Designing a nanobody against a charged helical surface

The target is a conserved conjugative plasmid protein from the archaeon Sulfolobus acidocaldarius, and the binder is a nanobody. The site poses a chemical problem: it is built from helices that set acids, bases and greasy side chains close together. A binder has to answer each charge with its opposite while still covering the oily patches between them.

Target sequence: MELSEVEQRILKALLKKDKMTARELVDASHSSTSVLNPSLEHLIKLGLVNEEREHSFPRRRFVILTESGKEVAQLLVEIERIVEMKKASKSLSSS
Starting binder sequence: QVQLQESGGGSVQAGGSLRLSCVASGSSLSRYFMDWYRQAPGKQRELVAGITVRGYTVYGDFVKGRFTISRDNAKNTVYLQMDSLKPEDTAVYYCAAVDKRYSSAKGVYWGHGTQVTVSS

Backbone model:
Amino acid sequence: MELSEVEQRILKALLKKDKMTARELVDASHSSTSVLNPSLEHLIKLGLVNEEREHSFPRRRFVILTESGKEVAQLLVEIERIVEMKKASKSLSSS
Amino acid sequence: QVQLQESGGGSVQAGGSLRLSCVASGSSLSRYFMDWYRQAPGKQRELVAGITVRGYTVYGDFVKGRFTISRDNAKNTVYLQMDSLKPEDTAVYYCAAVDKRYSSAKGVYWGHGTQVTVSS
């Protein structure tokens, strides 16, 4: 498994909201700045996210999914959905 | 905001077949994971079948190969083919849609239900 749980949460958060600041991603990924920064570096190296600066004031830096990042994020949600359906498919299953 | 309407329910003898349809309006089905659930009187609602956006299917253990879920995005419709029906399949059958962007939601939008009755 090359993607950490934090990295997977980052990708899924960006699928829900088109672009996010690092502070927003700390919250959305349930992590810390010390975990988030190396996670973002790794995702950028893999080509799954990029950084983008706003074109107007205050010109904040945002993290966005690349096209490959969208595909990976969608597959991660698909995996979670399959697991959720398998749990629900049991005659004695609990949610 | 998607609206779902089931149809195709009715009465059938044991061993018979029915095909349920769930037509979506207000949004494209391509945005949703789609499920069929059922609920018999006095029982909890249970998953019959689910289909992901990519077409992966899951069935409740009780189905044992008798039912088939499918979708037709061009008609904005999901189907449940029910073969070899048994009296214990008698229930109200519901279609459910879950937005594919969210991992925590289960059956976010519900249809109104269609009655299936299987007599012995």
């Amino acid at each position: 498994m090359e993607l950490s749980e934090v990295e997977q949460r980052i990708l899924k958060a960006l699928l829900k909201k088109d672009k996010m600041t690092a502070r927003e991603l700390v919250d959305a990924s349930h992590s810390s700045t010390s975990v988030l920064n190396p996670s973002l570096e790794h995702l950028i190296k893999l080509g799954l996210v990029n950084e983008e600066r706003e074109h107007s004031f205050p010109r904040r830096r945002f993290v966005i999914l690349t096209e490959s990042g969208k595909e990976v994020a969608q597959l991660l949600v698909e995996i979670e959905r399959i697991v959720e359906m398998k749990k629900a498919s049991k005659s004695l299953s609990s949610s | 905001q998607v609206q779902l309407q089931e149809s195709g329910g009715g009465s059938v003898q044991a061993g018979g077949s029915l095909r349920l349809s769930c037509v979506a309006s207000g949004s494209s089905l391509s945005r949703y994971f789609m499920d069929w659930y059922r609920q018999a009187p006095g029982k909890q609602r249970e998953l019959v079948a689910g289909i992901t956006v990519r077409g992966y299917t899951v069935y409740g253990d009780f189905v044992k190969g008798r039912f088939t879920i499918s979708r037709d995005n061009a008609k904005n419709t999901v189907y449940l083919q029910m073969d070899s029906l048994k009296p214990e399949d008698t229930a109200v059958y519901y279609c459910a849609a879950v937005d594919k962007r969210y991992s925590s939601a289960k059956g976010v939008y519900w249809g109104h239900g269609t009655q299936v009755t299987v007599s012995s």

On the target, Glu78, Glu80 and Glu84 lie among Lys16, Arg81 and Lys86, with Leu75, Val77, Ile82 and Met85 supplying the greasy surface. In the starting binder, Asp35 forms a salt bridge with the target's Arg81, Phe33 covers Val77, Glu78 and Arg81, and Thr52 hydrogen-bonds to Glu78. Every structure and every effect described here comes from a prediction model; nobody has measured binding. Each candidate is compared with the parent sequence, meaning the best design so far.

1. Problem: With respect to the target, does the candidate with Arg54 to Lys, Tyr59 to Leu and Ser103 to Lys bind more tightly than the parent sequence? Solution: No; predicted binding is weaker, and the parent stays. In the parent, Arg54 lies over the target's Leu75 and Glu78, and Ser103 hydrogen-bonds to Glu80. Lys54 keeps its neighbours and adds a salt bridge with Glu71, while Lys103 forms one with Glu80. The binder's Tyr102, however, loses the target's Lys16. The new salt bridges evidently do not make up the difference, and the contacts do not show why.

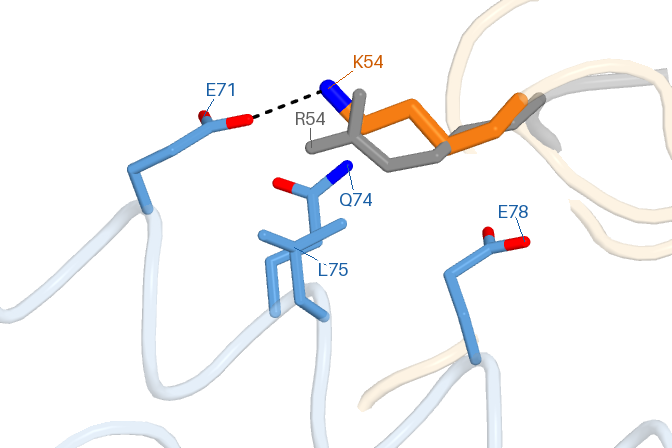
Close-up of Arg54 to Lys, with the old side chain gray, the new one orange, and the target's Glu71, Gln74, Leu75 and Glu78 blue. The close-ups each come from a single predicted structure, whose polar contacts are dashed; the text follows the consensus of the predictions, so the two can differ.

2. Problem: How do Asp35 to Glu, Thr52 to Gly and Ser103 to Asn alter the way the binder recognises the target? Solution: Recognition is predicted to worsen, so the parent stays. Glu35 keeps the salt bridge with the target's Arg81 and also reaches Met85. Gly52 gives up the hydrogen bond to Glu78, and Asn103 gives up the one to Glu80, keeping only light contacts. A likely contributor is position 52, since glycine has no side chain with which to answer Glu78.

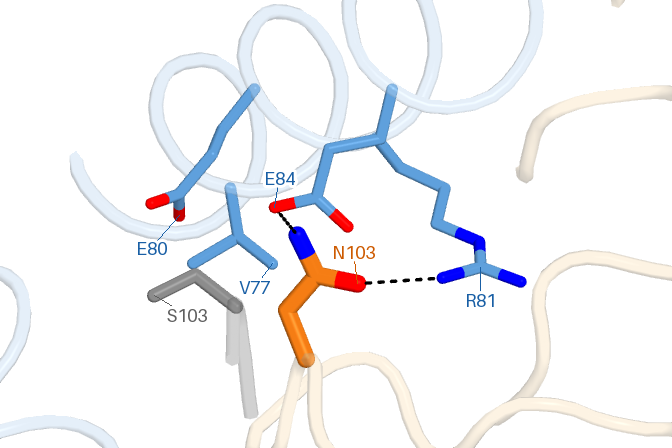
Close-up of Ser103 to Asn beside the target's Val77, Glu80, Arg81 and Glu84.

3. Problem: Do Phe33 to Ile, Gly50 to Asp and Arg54 to Ile together weaken the interaction between the binder and the target? Solution: Yes, the model expects a large loss, and the parent stays. Phe33 had covered the target's Val77, Glu78 and Arg81, and Arg54 had sat over Leu75 and Glu78. The model finds no dependable placement for the candidate, so new contacts cannot be read. One plausible factor is that Ile54 brings no positive charge to Glu78.

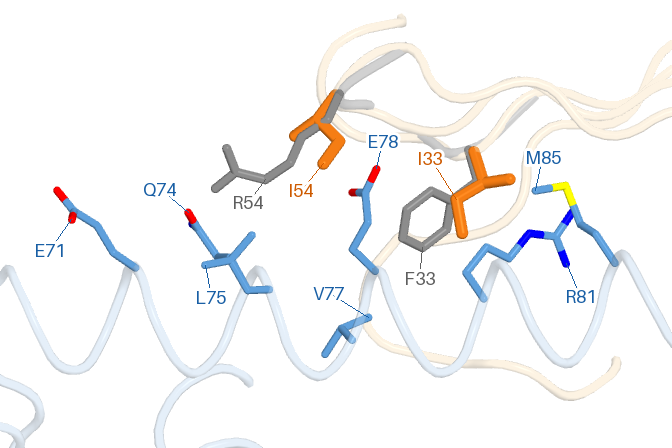
Close-up of Arg54 to Ile and Phe33 to Ile, laid onto the earlier design's pose, with the target's Glu71, Gln74, Leu75, Val77, Glu78, Arg81 and Met85.

4. Problem: Suppose Asp35 to Trp, Thr52 to Arg and Lys100 to Met are introduced together. What happens to binding? Solution: Predicted binding drops sharply, and the parent stays. The candidate has no reliable modelled position on the target. What it replaces is clear: a salt bridge from Asp35 to the target's Arg81 and a hydrogen bond from Thr52 to Glu78. Tryptophan is large and uncharged, so it probably cannot stand in for the acid facing Arg81.

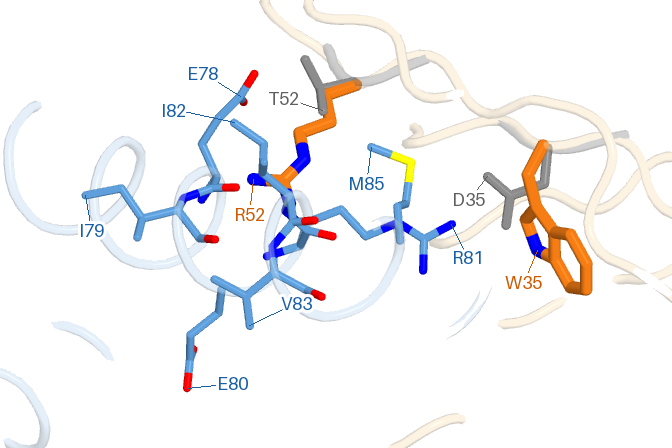
Close-up of Thr52 to Arg and Asp35 to Trp, laid onto the earlier design's pose, with the target's Glu78, Ile79, Glu80, Arg81, Ile82, Val83 and Met85.

5. Problem: With respect to the target, does the candidate with Val98 to Ile and Ser103 to Ala bind more tightly than the parent sequence? Solution: Yes, it is predicted to bind more tightly, and both changes carry forward. Ala103 loses the hydrogen bond to the target's Glu80 but still rests against it. Ile98 touches Arg81 only lightly, as valine did. Elsewhere, the binder's Arg101 now lies against the target's Leu15, which may help, though the contacts do not settle which change matters.

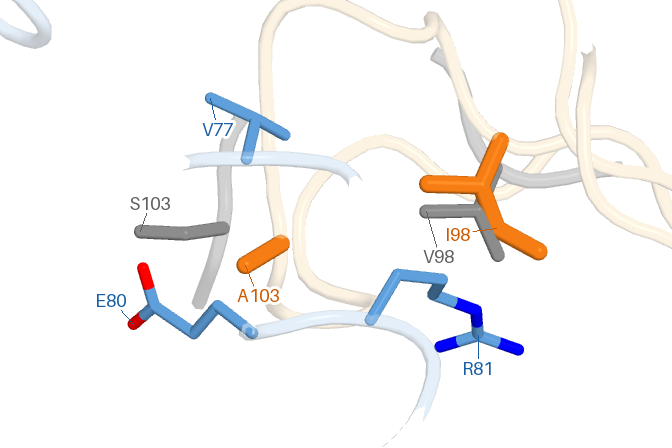
Close-up of Ser103 to Ala and Val98 to Ile beside the target's Val77, Glu80 and Arg81.

6. Problem: How do Thr52 to Phe, Tyr56 to Leu and Arg101 to Ala alter the way the binder recognises the target? Solution: Recognition is predicted to worsen greatly, and the parent stays. Phe52 gains greasy contact with the target's Ile82 and Met85 and touches Arg81, but loses threonine's hydrogen bond to Glu78. Leu56 still covers Ile82, and Ala101 meets Leu15 and Lys16. Backbone hydrogen bonds from Arg54 to Glu78 and from Asp61 to Ser89 disappear, perhaps because the bulky Phe52 disturbs the fit.

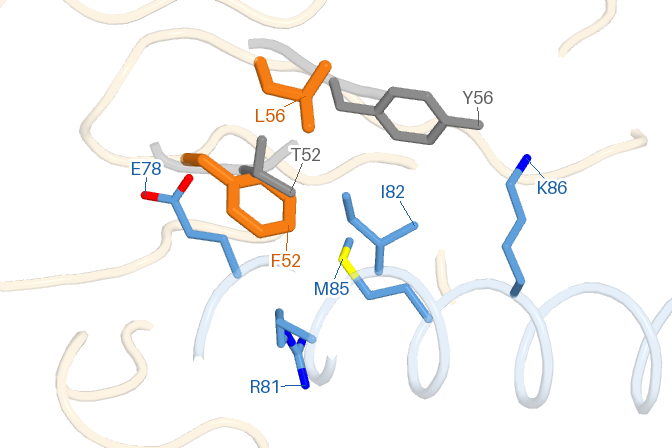
Close-up of Thr52 to Phe and Tyr56 to Leu beside the target's Glu78, Arg81, Ile82, Met85 and Lys86.

7. Problem: Do Tyr56 to Arg, Ala103 to Ser and Val108 to Ser weaken the interaction between the binder and the target? Solution: No, the interaction is predicted to be essentially unaffected, and the parent stays. Ser103 regains the hydrogen bond to the target's Glu80, and its backbone bonds to Arg81. Arg56 still covers Ile82, while position 108 has no lasting contact either way. The bond to Glu80 seems to be worth little here, unless another change hides its benefit.

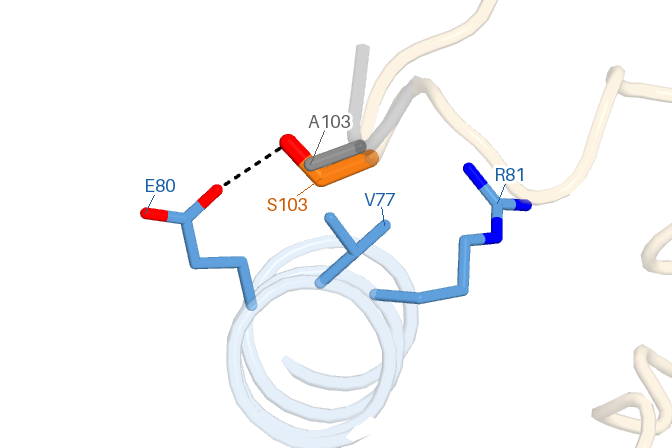
Close-up of Ala103 to Ser beside the target's Val77, Glu80 and Arg81.

8. Problem: Suppose Arg31 to Asn, Tyr56 to Val and Gly107 to Tyr are introduced. What happens to binding? Solution: Predicted binding increases, and all three changes carry forward. Val56 covers the target's Ile82 just as tyrosine did, a match of two greasy side chains. Positions 31 and 107 have no lasting contact with the target before or after. The contacts therefore do not explain the gain.

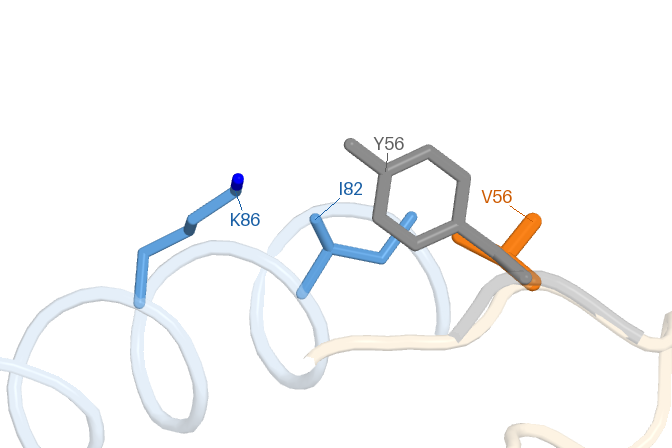
Close-up of Tyr56 to Val beside the target's Ile82 and Lys86.

9. Problem: With respect to the target, does the candidate with Phe33 to Met, Asp35 to Tyr and Ile98 to Phe bind more tightly than the parent sequence? Solution: No; predicted binding is far weaker, and the parent stays. The model cannot place this candidate dependably, so only the parent's contacts are informative. There, Phe33 covers the target's Val77, Glu78 and Arg81, and Asp35 pairs with Arg81. Tyr35 has no negative charge to offer that arginine, which may be part of the cost.

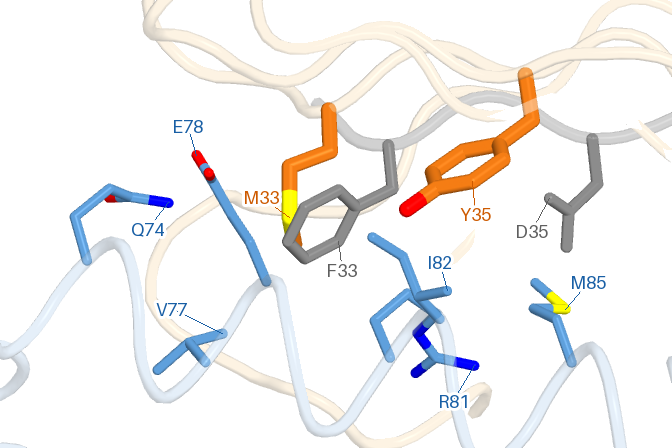
Close-up of Phe33 to Met and Asp35 to Tyr beside the target's Gln74, Val77, Glu78, Arg81, Ile82 and Met85.

10. Problem: How do Phe33 to Tyr, Gly50 to Tyr and Ile98 to Val alter the way the binder recognises the target? Solution: Recognition is predicted to worsen greatly, and the parent stays. Tyr33 keeps all of phenylalanine's neighbours, and Val98 now rests on the target's Arg81. Tyr50 adds contacts with Arg81, Ile82 and Met85, including a hydrogen bond to the backbone of Ile82. Yet the binder's Leu47 loses Ala88 and Ser89, and Arg54 loses its backbone bond to Glu78. A large ring in place of glycine may crowd the interface.

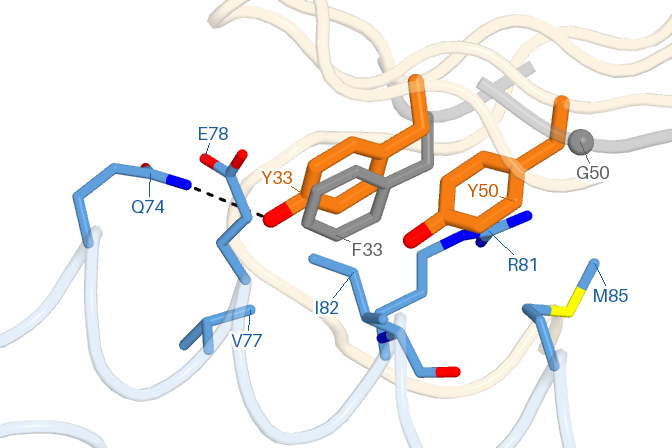
Close-up of Phe33 to Tyr and Gly50 to Tyr beside the target's Gln74, Val77, Glu78, Arg81, Ile82 and Met85.

11. Problem: Do Phe33 to Leu, Asp35 to Gln and Arg54 to Tyr weaken the interaction between the binder and the target? Solution: Yes, by a wide margin in the prediction, and the parent stays. No trustworthy arrangement emerges for the candidate. The parent used Asp35 against the target's Arg81 and Arg54 against Glu78. Gln35 and Tyr54 are both neutral, so two charge matches are probably lost at once.

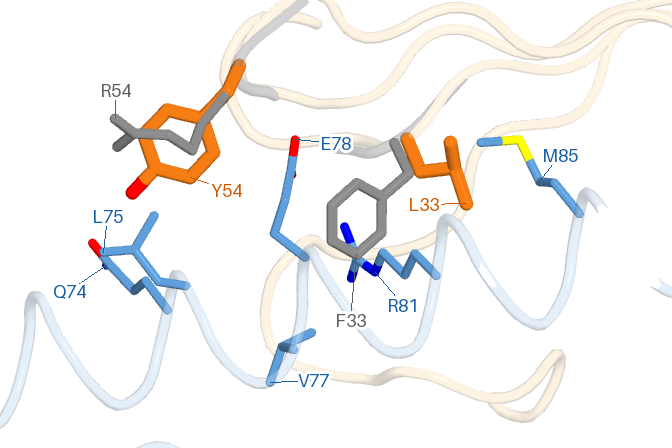
Close-up of Arg54 to Tyr and Phe33 to Leu beside the target's Gln74, Leu75, Val77, Glu78, Arg81 and Met85.

12. Problem: Suppose Tyr102 to Gln and Ala103 to Gly are introduced. What happens to binding? Solution: Predicted binding decreases, and the parent stays. Tyr102 had rested on the target's Lys16, whereas Gln102 only grazes Lys16 and Val77. Gly103 loses the firm contact with Glu80 and Arg81, along with the backbone hydrogen bond to Arg81. Ile98 gains contact with Arg81, but not enough to compensate. Glutamine also lacks the aromatic ring that can sit favourably against a lysine's charge.

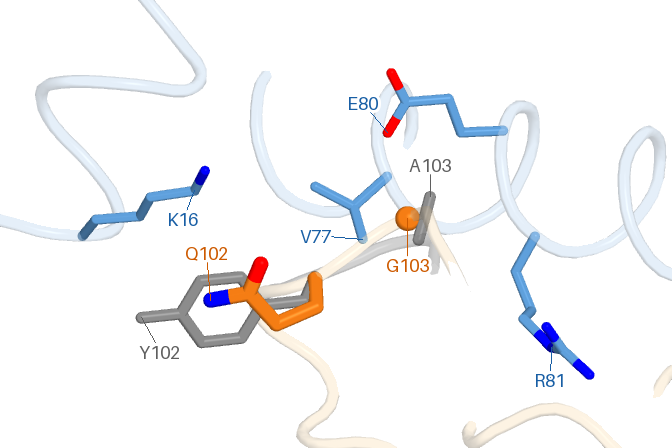
Close-up of Ala103 to Gly and Tyr102 to Gln beside the target's Lys16, Val77, Glu80 and Arg81.

13. Problem: With respect to the target, does the candidate with Val53 to Leu, Gly55 to Leu and Val108 to Ala bind more tightly than the parent sequence? Solution: Yes, it is predicted to bind more tightly, and all three changes carry forward. Leu53 touches the target's Gln74 and Glu78 only lightly; valine grazed Glu78 alone. Positions 55 and 108 make no lasting contact. The binder's Ile98 now rests on Arg81, which may contribute, but these contacts are thin grounds for an explanation.

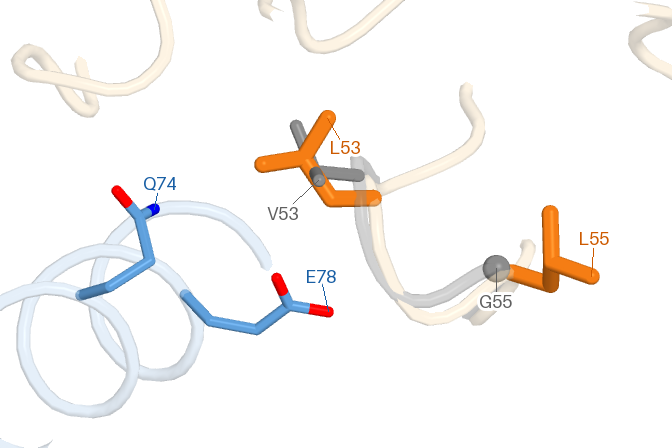
Close-up of Val53 to Leu and Gly55 to Leu beside the target's Gln74 and Glu78.

14. Problem: How do Val56 to Trp and Ala103 to Tyr alter the way the binder recognises the target? Solution: Recognition is predicted to worsen, and the parent stays. Trp56 still covers the target's Ile82. Tyr103 keeps Glu80, Arg81 and the backbone hydrogen bond to Arg81, and adds Glu84. Nothing visible is lost, so the contacts do not explain the result; the bulk of the two new side chains is one possibility.

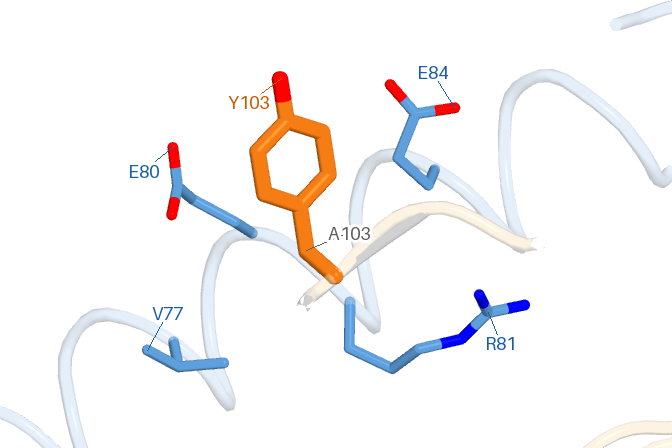
Close-up of Ala103 to Tyr beside the target's Val77, Glu80, Arg81 and Glu84.

15. Problem: Do Phe33 to His, Arg101 to Leu and Tyr102 to Pro weaken the interaction between the binder and the target? Solution: Yes, the predicted loss is large, and the parent stays. His33 keeps the target's Arg81 but drops Val77 and Glu78. Leu101 holds Leu15 and Lys16 and adds Val77, while Pro102 makes no lasting contact where tyrosine met Lys16. Backbone hydrogen bonds from Lys100 to Gln74 and from Ala103 to Arg81 also go. A new salt bridge from Arg54 to Glu71 does not offset this. Histidine's smaller, more polar ring probably covers the greasy surface less well.

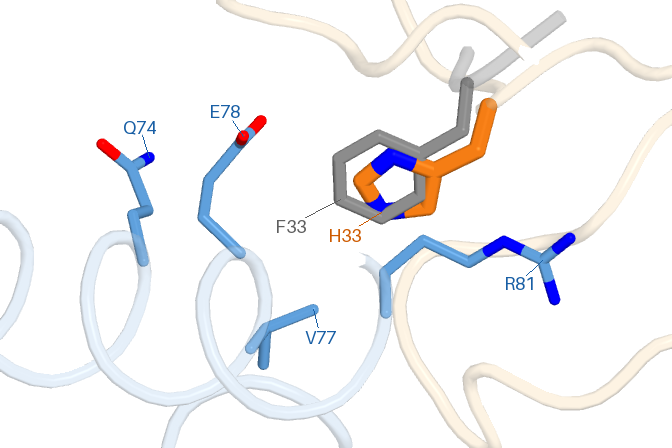
Close-up of Phe33 to His beside the target's Gln74, Val77, Glu78 and Arg81.

16. Problem: Suppose Asp35 to Gln, Leu53 to His and Ser104 to Trp are introduced. What happens to binding? Solution: Predicted binding falls steeply, and the parent stays. Gln35 still hydrogen-bonds to the target's Arg81, but the salt bridge is gone. His53 rests on Gln74, Trp104 covers Glu80 and Glu84, and Arg54 gains a salt bridge with Glu78. Despite these additions the candidate fares badly, perhaps in part because neutral glutamine cannot balance the charge of Arg81.

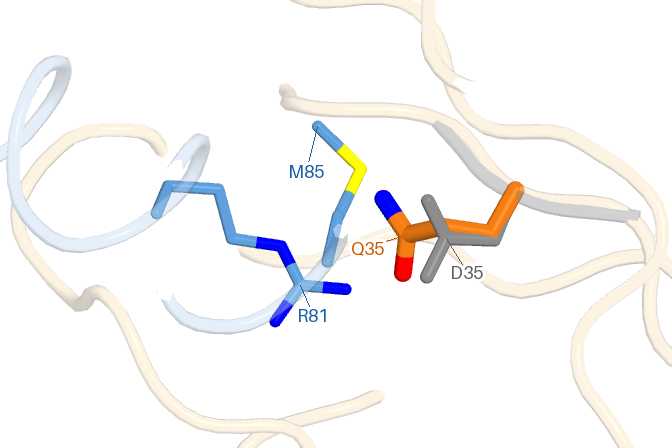
Close-up of Asp35 to Gln beside the target's Arg81 and Met85.

17. Problem: With respect to the target, does the candidate with Arg54 to Lys and Ser104 to Asn bind more tightly than the parent sequence? Solution: No, predicted binding is essentially unchanged, and the parent stays. Lys54 keeps the backbone hydrogen bond to the target's Glu78 and the contact with it, but leaves Leu75. Asn104 only grazes Arg81 and Glu84. Lysine preserves the positive charge beside Glu78, which probably accounts for the tolerance.

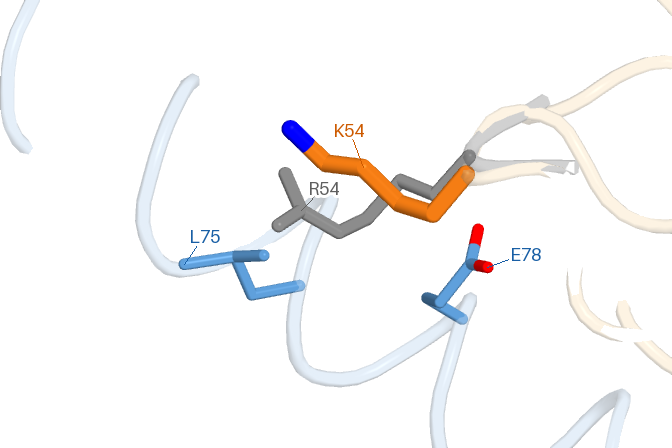
Close-up of Arg54 to Lys beside the target's Leu75 and Glu78.

18. Problem: How do Thr52 to Val and Leu53 to Phe alter the way the binder recognises the target? Solution: Recognition is predicted to worsen greatly, and the parent stays. Val52 touches the target's Glu78 and Met85 but makes no hydrogen bond to Glu78. Phe53 presses against Glu78, and Ile98 loses Arg81. Valine is close to threonine in size but lacks its hydroxyl, so the missing polar contact is a likely part of the cost.

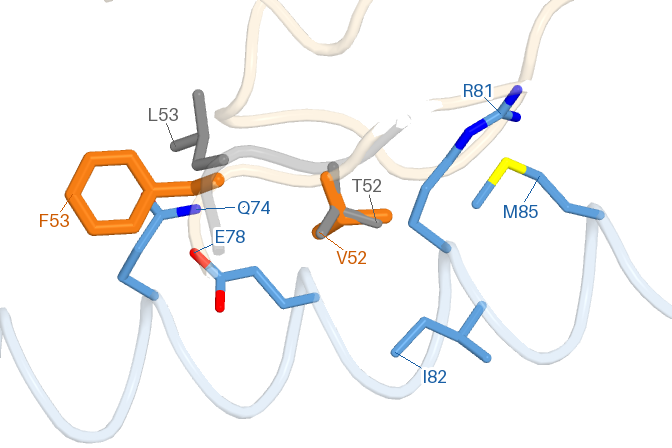
Close-up of Thr52 to Val and Leu53 to Phe beside the target's Gln74, Glu78, Arg81, Ile82 and Met85.

19. Problem: Do Ile51 to Gly, Arg54 to Thr and Arg101 to Lys weaken the interaction between the binder and the target? Solution: Yes, the model predicts a large loss, and the parent stays. Thr54 hydrogen-bonds to the target's Glu78 but loses Leu75 and the backbone bond. Lys101 keeps Leu15 and Lys16. Gly51 gains a backbone bond to Arg81, while Ile98 and the backbone of Ala103 lose that same residue. Threonine is short and uncharged, so it probably replaces Arg54 poorly.

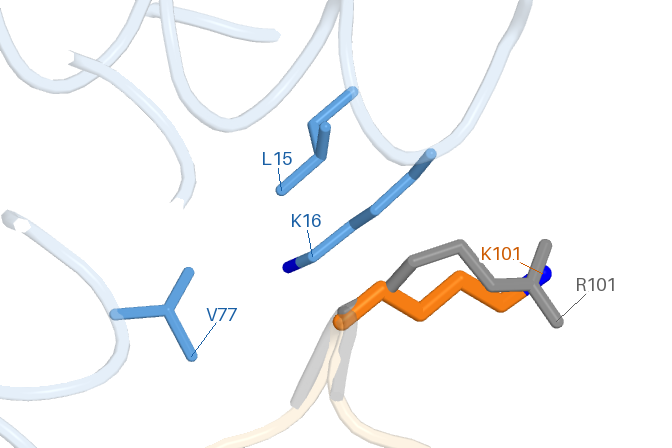
Close-up of Arg101 to Lys beside the target's Leu15, Lys16 and Val77.

The best design overall is therefore the parent left by the candidate with Leu53, Leu55 and Ala108. It also carries Asn31, Val56, Ile98, Ala103 and Tyr107, and it is predicted to bind far better than the starting design.

Final binder sequence: QVQLQESGGGSVQAGGSLRLSCVASGSSLSNYFMDWYRQAPGKQRELVAGITLRLVTVYGDFVKGRFTISRDNAKNTVYLQMDSLKPEDTAVYYCAAIDKRYASAKYAYWGHGTQVTVSS

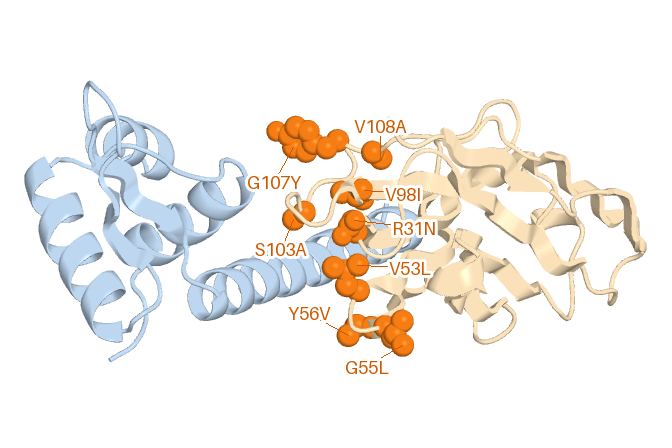
The whole final complex, with the target pale blue, the binder pale orange, and the side chains that differ from the start shown as orange spheres.

What does this target want from a binder? The predictions favor an acid at position 35 to face the target's Arg81. Neutral replacements appear only in candidates that fare much worse, and glutamate keeps the salt bridge but comes in a weaker combination. At position 52 they favor threonine, whose hydrogen bond to Glu78 is lost in the glycine, phenylalanine and valine candidates, all of them weaker. Position 54 favors a positive charge near Glu78: lysine is tolerated in one pairing, while isoleucine, tyrosine and threonine accompany large losses.

Phenylalanine at position 33 covers Val77, Glu78 and Arg81, and no candidate that replaces it does well. Other changes were always present, though, and tyrosine keeps the same contacts, so the case is suggestive only. Tyrosine at 102 suits Lys16, and a small alanine or serine suits position 103. Valine at 56 is enough to cover Ile82.

The things to avoid are large or charged side chains in place of Gly50, neutral residues where Asp35 or Arg54 meets an opposite charge, and the assumption that more contacts mean tighter binding. Several candidates here gain contacts and are still predicted to bind worse. Because most changes were tried together, these lessons are best treated as leads for single-change tests.